Designing a minibinder for a TetR-type transcriptional regulator

The target is the transcriptional regulator TetR C-terminal Firmicutes type domain-containing protein of Lacrimispora sp.

Target sequence: MNTLSDIFDEEYTKIMGTLDDDMNSFDKLIETSRHLFRFIEESVPVELLSILYSSQIVKKGKKHLLDQQRVYYKVLQQIISEGQSRNQIKNDKSFWELSKIYAMQERAVLYDWCICEGNYPLSSYGIDLLEMFLKDIKID

Starting binder sequence: GFDSEEIELEEEASEAFFRALMEKILKVLERLIKKLKKAIEKGDLKKVAKTAIQIYIAILMAKFVIKEQEEEEEELEEAREA

The two are predicted to dock like this:
Amino acid sequence: MNTLSDIFDEEYTKIMGTLDDDMNSFDKLIETSRHLFRFIEESVPVELLSILYSSQIVKKGKKHLLDQQRVYYKVLQQIISEGQSRNQIKNDKSFWELSKIYAMQERAVLYDWCICEGNYPLSSYGIDLLEMFLKDIKID
Amino acid sequence: GFDSEEIELEEEASEAFFRALMEKILKVLERLIKKLKKAIEKGDLKKVAKTAIQIYIAILMAKFVIKEQEEEEEELEEAREA
């Protein structure tokens, strides 16, 4: 637990233990993101998140944000794979590819929040944006 | 190999970039410390706790930036040796 991203991964793990097993897997994804966004808007000064993204865009070599070995990606893959097997998430792409798409959309909302200087409620409006971008992967 | 002048320029740019990130983190910490002092003076315990968490997150960001810089330095060294 030595870096900021380890804390984000820990927050993802914590929320998984509180979600209803019978919950639609797409709704699990969104609620997982809502808890992370709530943690960020309450505890992470927006300038620090901007520094994180700057470091990843400019740094040469391996990018931590893309590291598939992170707990973050494993949790996404687990939820998506389960949702595909339960016919709750579309299976026209692999769970590996969908996890990357989901993570990309989370970063897109968080990046927008940085550009807006944190001037909207991330865990409500930001989650509304995320759900709007990703609703097409949900099977009703 | 790589041109030694080109590698030296990349190392200088890398060091300047990461120094700028650390300077920005320092500015955030200075602001947070001022907020903490004011919260203590007012006896606002909720704000003291919130600001303390934010300071802790800022320190973790500094550690993250240091790790990212070290990894880039390792990759530049490997490129020089290749």
């Amino acid at each position: 637990m030595n870096t900021l991203s380890d804390i984000f991964d820990e927050e993802y793990t914590k929320i998984m233990g509180t979600l209803d097993d019978d919950m639609n897997s797409f709704d699990k994804l969104i609620e997982t993101s809502r808890h992370l966004f709530r943690f960020i808007e309450e505890s992470v000064p927006v300038e620090l998140l901007s520094i994180l993204y700057s470091s990843q865009i400019v740094k040469k070599g391996k990018k931590h944000l893309l590291d598939q070995q992170r707990v973050y990606y494993k949790v996404l893959q687990q939820i998506i794979s389960e949702g595909q097997s339960r016919n709750q998430i579309k299976n026209d792409k692999s769970f590996w590819e969908l996890s990357k798409i989901y993570a990309m959309q989370e970063r897109a909302v968080l990046y927008d929040w940085c550009i807006c200087e944190g001037n909207y409620p991330l865990s409500s409006y930001g989650i509304d944006l995320l759900e709007m971008f990703l609703k097409d992967i949900k099977i009703d | 190999g790589f041109d030694s002048e080109e590698i030296e320029l990349e190392e200088e740019a890398s060091e300047a970039f990461f120094r700028a990130l650390m300077e920005k983190i320092l500015k955030v910490l200075e602001r947070l410390i001022k907020k903490l002092k004011k919260a203590i003076e007012k006896g606002d315990l909720k704000k003291v706790a919130k600001t303390a968490i934010q300071i802790y997150i800022a320190i973790l960001m500094a550690k993250f930036v240091i790790k990212e810089q070290e990894e880039e330095e390792e990759e530049l060294e490997e490129a020089r040796e290749a």

All structures and binding effects here are inferred by computation, not measured.

1. In the binder variant carrying Met61Phe, Glu72Thr and Glu75Asp, predicted recognition of the target is about the same, so the starting design remains the current lead. Like methionine, Phe61 on the binder's second helix rests against target Leu4, Leu48 and Leu52, while trading Ile51 for Val44 and Leu49. This hydrophobic patch seems to accept a ring. The shorter Thr72 and Asp75 give up hydrogen bonds to the target backbone at Lys60 and Gly61, at no evident net cost.

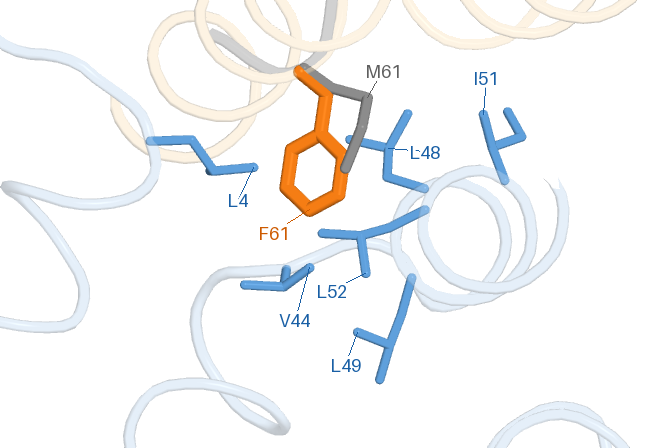
Met61Phe beside target Leu4, Leu48 and Leu52, with the old side chain gray, the new one orange and target residues blue. Dashes in these pictures mark polar contacts in a single prediction; the text follows the consensus of the predictions, so the two can differ.

2. With Ile25Phe, Gln54Lys and Glu72Arg, predicted affinity falls sharply. Phe25, on the first helix, adds target Leu48 to its contact with Ile51, but Lys54 loses target Pro45. Arg72 replaces a hydrogen bond to the backbone of target Lys60 with a nearby like charge. The three effects cannot be separated.

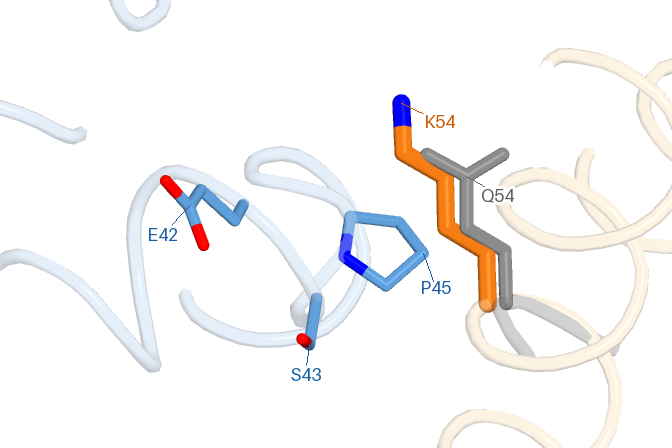
Gln54Lys with target Glu42, Ser43 and Pro45.

3. The predicted effect of Ala58Lys, Lys63Arg and Glu72Lys is much weaker binding. The binder docks differently, and positions 63 and 72 lose hold of the target. Ala58 sits against target Leu48, whereas Lys58 hydrogen-bonds to the backbone of target Ser43. A long, charged chain may not fit where a methyl group did.

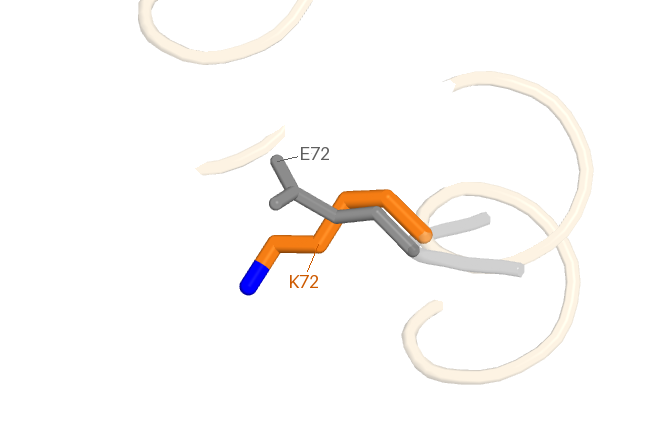
Glu72Lys, with the old binder laid onto the new pose and no target residue close enough to draw.

4. If Phe17Tyr, Ile57Leu and Glu72Asp are made, the binder is expected to bind far worse. Tyr17 hydrogen-bonds to target Ser54 but no longer lies against Ser55. Leu57 keeps target Leu4 and Val44 and adds Ser43, and Asp72 forms a salt bridge with target Lys59. Binder Leu21, Gln54 and Tyr56 lose contacts, however, so the new polar bonds may come at the expense of fit.

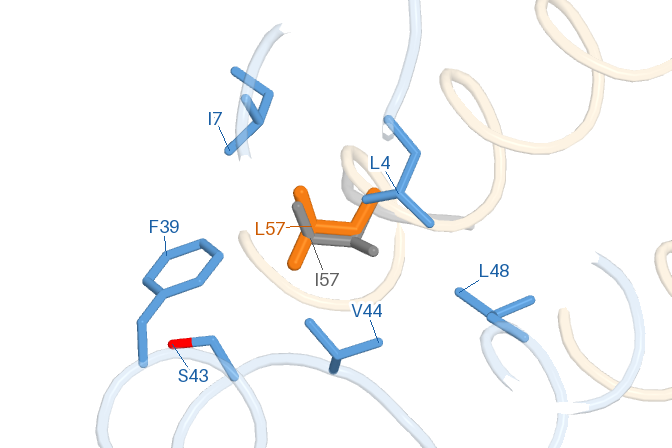
Ile57Leu among target Leu4, Ser43 and Val44.

5. When Val28Ala, Leu32Arg and Leu60His enter the current lead, modelled binding declines steeply. Ala28 is too short to keep valine's close contact with target Glu47 and Leu48, and His60 retains target Ile7 but loses Leu4. Arg32 stays on target Pro45 and gains a salt bridge to Glu47, which apparently cannot offset the other changes.

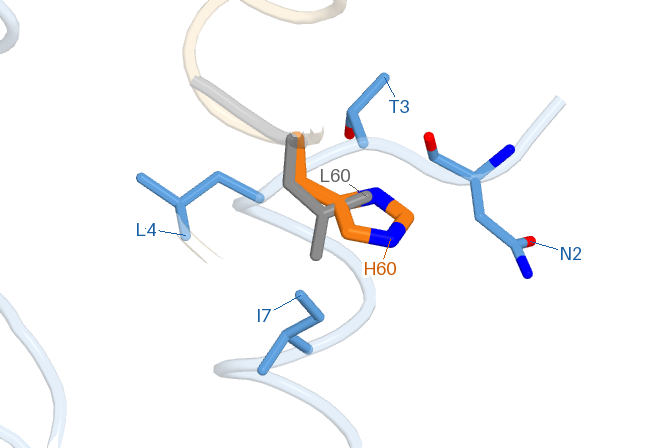
Leu60His near target Leu4 and Ile7.

6. The candidate with Leu60Phe, Phe64Asn and Val65Met is a large predicted step back. Binder Phe64 spans target Thr3, Leu52 and His64, whereas the small, polar Asn64 only grazes Met1 and Thr3. Removing that ring is a plausible cause, though Phe60 also trades target Leu4 for Thr3. Position 65 stays marginal.

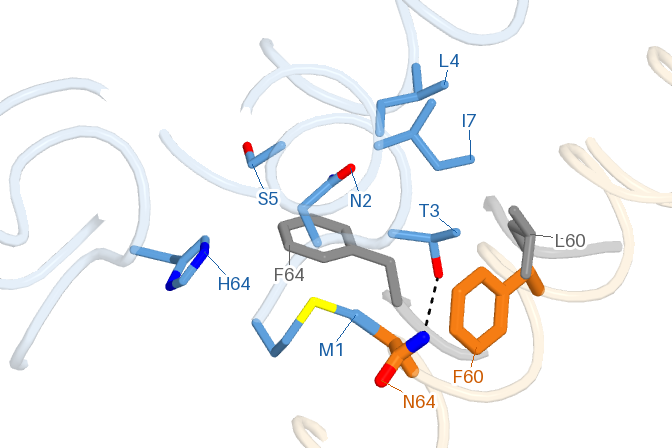
Leu60Phe and Phe64Asn with target Thr3, Leu4, Ile7 and His64.

7. In the variant with Arg31Phe, Ile57Val and Glu68Ser, computed recognition is far poorer. Phe31 cannot replace the salt bridge to target Glu47, and Val57, one carbon shorter, loses target Leu4. Ser68 still touches target Lys59 but forfeits both the salt bridge to it and the hydrogen bond to Gln56. Each substitution removes something, so none can be singled out.

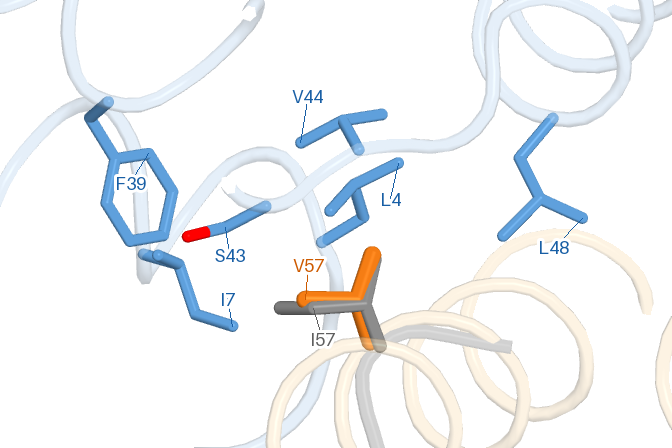
Ile57Val with target Leu4 and Val44.

8. With Phe17Tyr, Glu41Lys and Glu75Asp, predicted affinity drops. Tyr17 again bonds to the backbone of target Ser54 and leaves Ser55, while binder Leu21 and Ile25 each lose packing. Position 41 makes no lasting contact either way. Asp75 loses its bond to target Gly61, but it was tolerated in candidate 1, making tyrosine the likelier suspect.

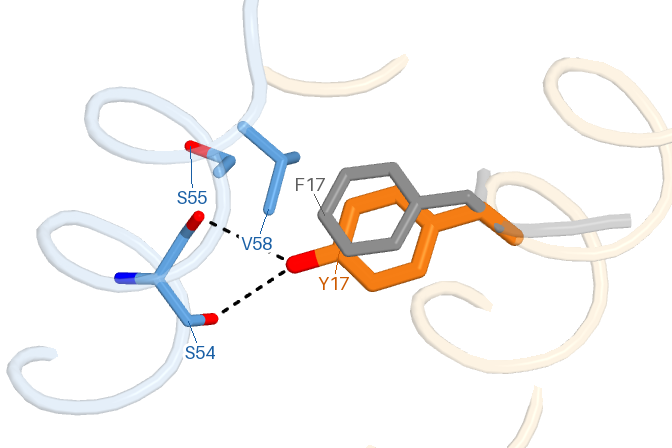
Phe17Tyr beside target Ser54, Ser55 and Val58.

9. The expected result of Ile25Leu, Met61Arg and Glu71Asp is much weaker binding. No reliable docking emerges, so new contacts cannot be read. Arg61 would put a charge among target Leu4, Leu48, Ile51 and Leu52, which is probably costly. The other substitutions may disturb packing on target Ile51 and a salt bridge to Lys59.

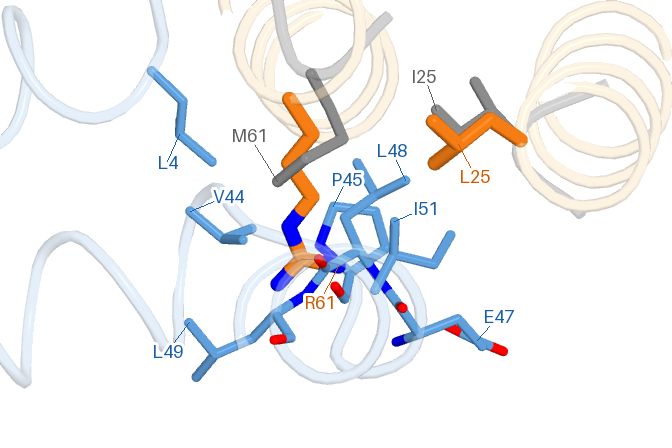
Met61Arg and Ile25Leu laid onto the earlier pose, near target Leu4, Leu48 and Ile51.

10. If Leu60Gly, Lys63Asn and Glu72Arg are made, the binder is expected to bind better, and this candidate becomes the current lead. Gly60 gives up side-chain packing on target Leu4 and Ile7 but forms a backbone-to-backbone hydrogen bond with Leu4. Asn63 lies against target Met1 and Thr3 and bonds to the backbone of Asn2, and binder Tyr56 also bonds to Asn2. Removing bulk plausibly lets the target's N-terminus settle against the helix, though no substitution is tested alone. Arg72, still beside target Lys60, also appeared in candidate 2, so it does not decide the outcome by itself.

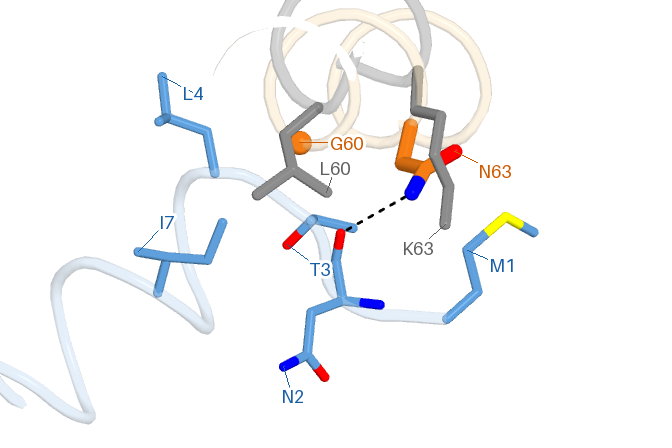
Leu60Gly and Lys63Asn with target Met1, Asn2, Thr3 and Leu4.

11. When Phe17Asn, Leu32Ile and Arg72Met enter the current lead, modelled binding declines. Asn17 abandons the surface that the ring covered on target Ser55, Val58 and Lys59. Ile32 and Met72 only brush target Pro45 and Lys60, respectively, and binder Glu68 loses its salt bridge. Extra packing by binder Ile57 and Phe64 does not appear to compensate.

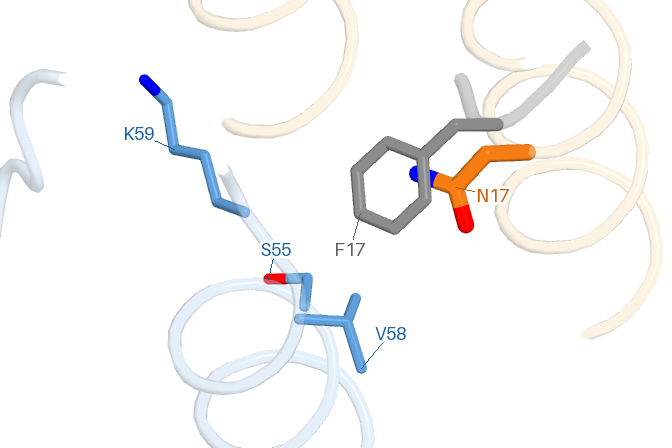
Phe17Asn with target Ser55, Val58 and Lys59.

12. The candidate with Glu23Ser, Gln54Glu and Met61Leu is a predicted improvement and becomes the current lead. Leu61 keeps target Leu48, Ile51 and Leu52 and recovers Leu4, while binder Ile57 gains target Leu4 and Phe39. Branched leucine may fill this hydrophobic patch more snugly than flexible methionine. Glu54 stays on target Pro45 and position 23 makes no stable contact, but either could still contribute.

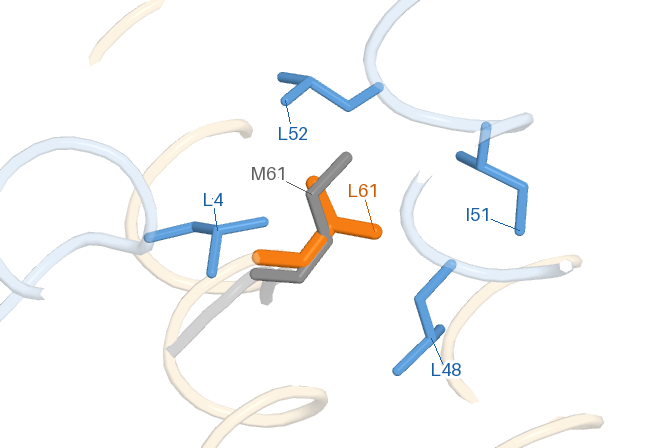
Met61Leu among target Leu4, Leu48, Ile51 and Leu52.

13. In the variant with Phe18Leu, Ile25Met and Lys50Asn, predicted recognition is far poorer. Asn50 loses lysine's hydrogen bond to the backbone of target Glu42. Met25 still meets target Ile51, and Phe18 hardly touched the target to begin with. Binder Phe17, Ile57 and Ala58 each shed a contact, but these modest changes do not fully explain so large a drop.

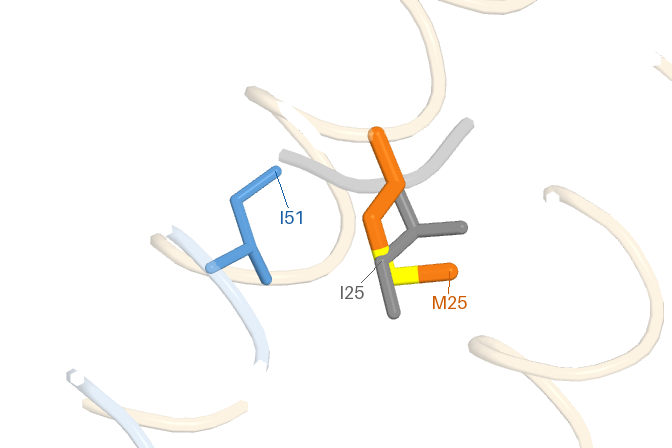
Ile25Met beside target Ile51.

14. With Phe18Asp, Gly60Arg and Phe64Trp, computed affinity falls sharply. Arg60 bonds to the backbone of target Met1 and Thr3, replacing glycine's bond to Leu4, and binder Tyr56 loses its bond to target Asn2. Trp64 keeps phenylalanine's partners and adds target Leu4, while Asp18 makes no steady contact. Despite the added contacts, the extra bulk may unseat the target's N-terminus.

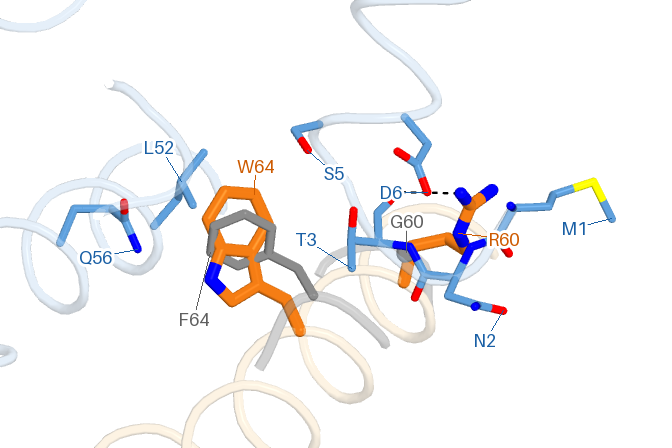
Phe64Trp and Gly60Arg with target Met1, Thr3, Leu52 and Gln56.

15. The predicted effect of Leu21Gln, Phe64Tyr and Glu75Thr is much weaker binding. Polar Gln21 retains little of leucine's packing on target Ile51 and Ser55. Tyr64 gains a hydrogen bond to target Gln56 but loses Ser5, and Thr75 no longer holds the target loop at Gly61 and Lys62. The new bond seems a poor exchange for these losses.

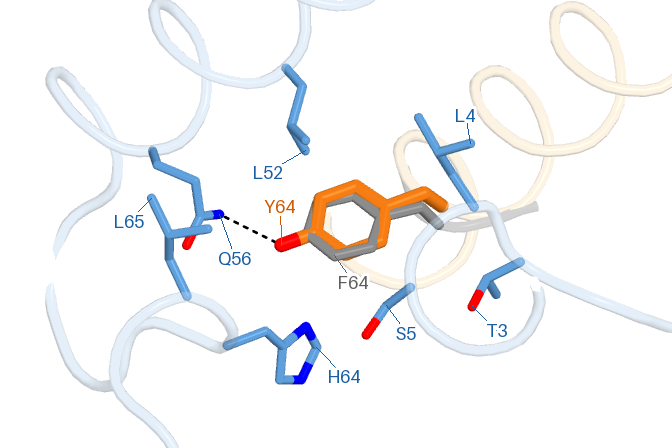
Phe64Tyr with target Ser5, Leu52 and Gln56.

16. If Phe17Tyr, Leu21Gln and Ile57Leu are made, the binder is expected to bind far worse. Tyr17 bonds to the backbone of target Ser54 but loses Lys59, and Gln21 again only skims target Ile51 and Ser55. Leu57 keeps all of isoleucine's partners and adds target Ser43, so contacts reveal no defect there. Each substitution has appeared in an earlier setback, always in company.

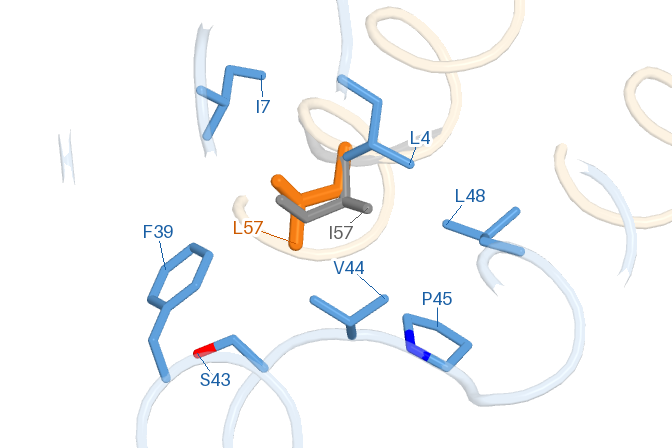
Ile57Leu with target Leu4, Ile7, Phe39 and Val44.

17. When Glu10Ser, Glu54Asn and Glu68His enter the current lead, modelled binding declines steeply, with no dependable docking. In the current lead, Glu10 pairs with target Lys60, Glu54 rests on target Pro45, and Glu68 engages target Gln56, Lys59 and the His64 backbone. Removing acids that face this lysine-rich loop probably costs electrostatic attraction.

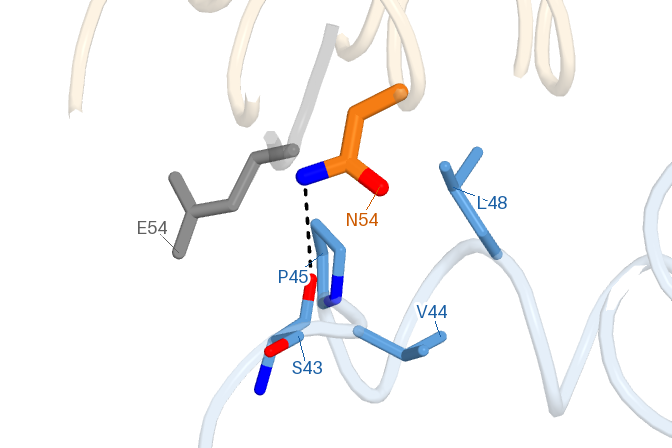
Glu54Asn near target Ser43, Val44 and Pro45.

18. The candidate with Glu10Asp, Ala58Gln and Glu68Asp is a large predicted regression, again without a trustworthy pose. Aspartate keeps the charge but is one methylene shorter, so it may fall short of target Lys59 and Lys60. Alternatively, Gln58 may crowd target Leu48, as suspected for lysine in candidate 3.

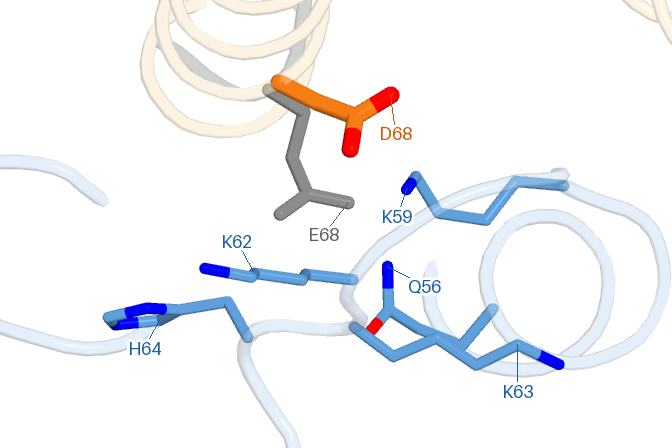
Glu68Asp laid onto the earlier pose, near target Gln56, Lys59 and His64.

19. In the variant with Lys24Gln, Arg31Ile and Glu75Lys, predicted recognition is poorer. Gln24 gains packing on target Ile51, but Ile31 loses the salt bridge to target Glu47. Lys75 gives up the bond to the backbone of target Lys62 and brings a positive charge toward an already basic loop, which is probably unfavorable.

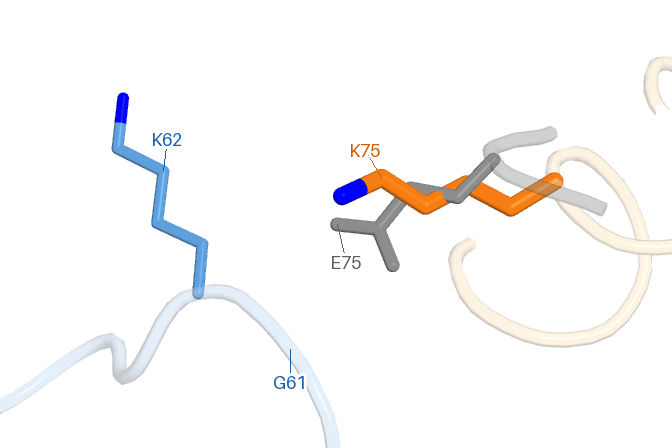
Glu75Lys beside target Gly61 and Lys62.

The best design overall is candidate 12, which carries Leu60Gly, Lys63Asn and Glu72Arg along with Glu23Ser, Gln54Glu and Met61Leu. Its interface is modelled with confidence, and it is predicted to bind better than the starting design.

Final binder sequence: GFDSEEIELEEEASEAFFRALMSKILKVLERLIKKLKKAIEKGDLKKVAKTAIEIYIAIGLANFVIKEQEEREEELEEAREA

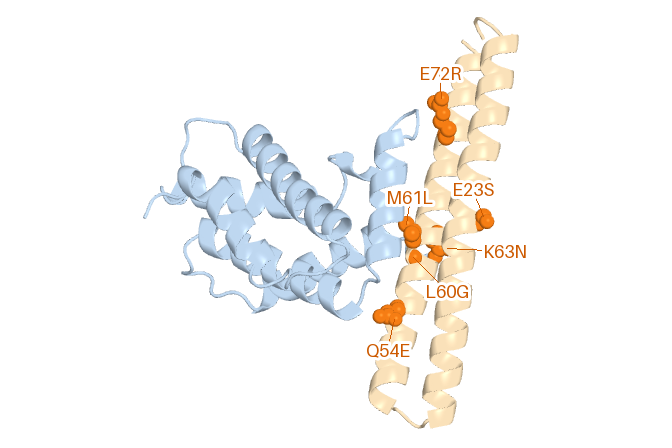
The final complex, with the target pale blue, the binder pale orange and side chains that differ from the start as orange spheres.

What does this target want? With the caution that substitutions were always tested in groups, the predictions favor a hydrophobic center. Binder Ile57, a small Ala58 and Leu61 cover the patch around target Leu4, Val44, Leu48 and Leu52, and binder Phe64 lies between target Thr3, Leu52 and His64. On the first helix, Phe17, Leu21, Ile25 and Val28 follow the target helix from Val58 back to Glu47. Beside the target's N-terminus, the predictions favor glycine at binder position 60 together with asparagine at 63, both hydrogen-bonding to the target backbone.

At the edges, they favor binder Arg31 opposite target Glu47, and glutamates at binder positions 10, 68 and 75 facing the target's lysine-rich loop. Position 72 shows no simple charge preference. The modelled results argue against a charge at binder position 61, long side chains at 58, renewed bulk at 60, polar residues at 21, and replacing either Phe17 or Phe64, even with a ring that offers an extra hydrogen bond.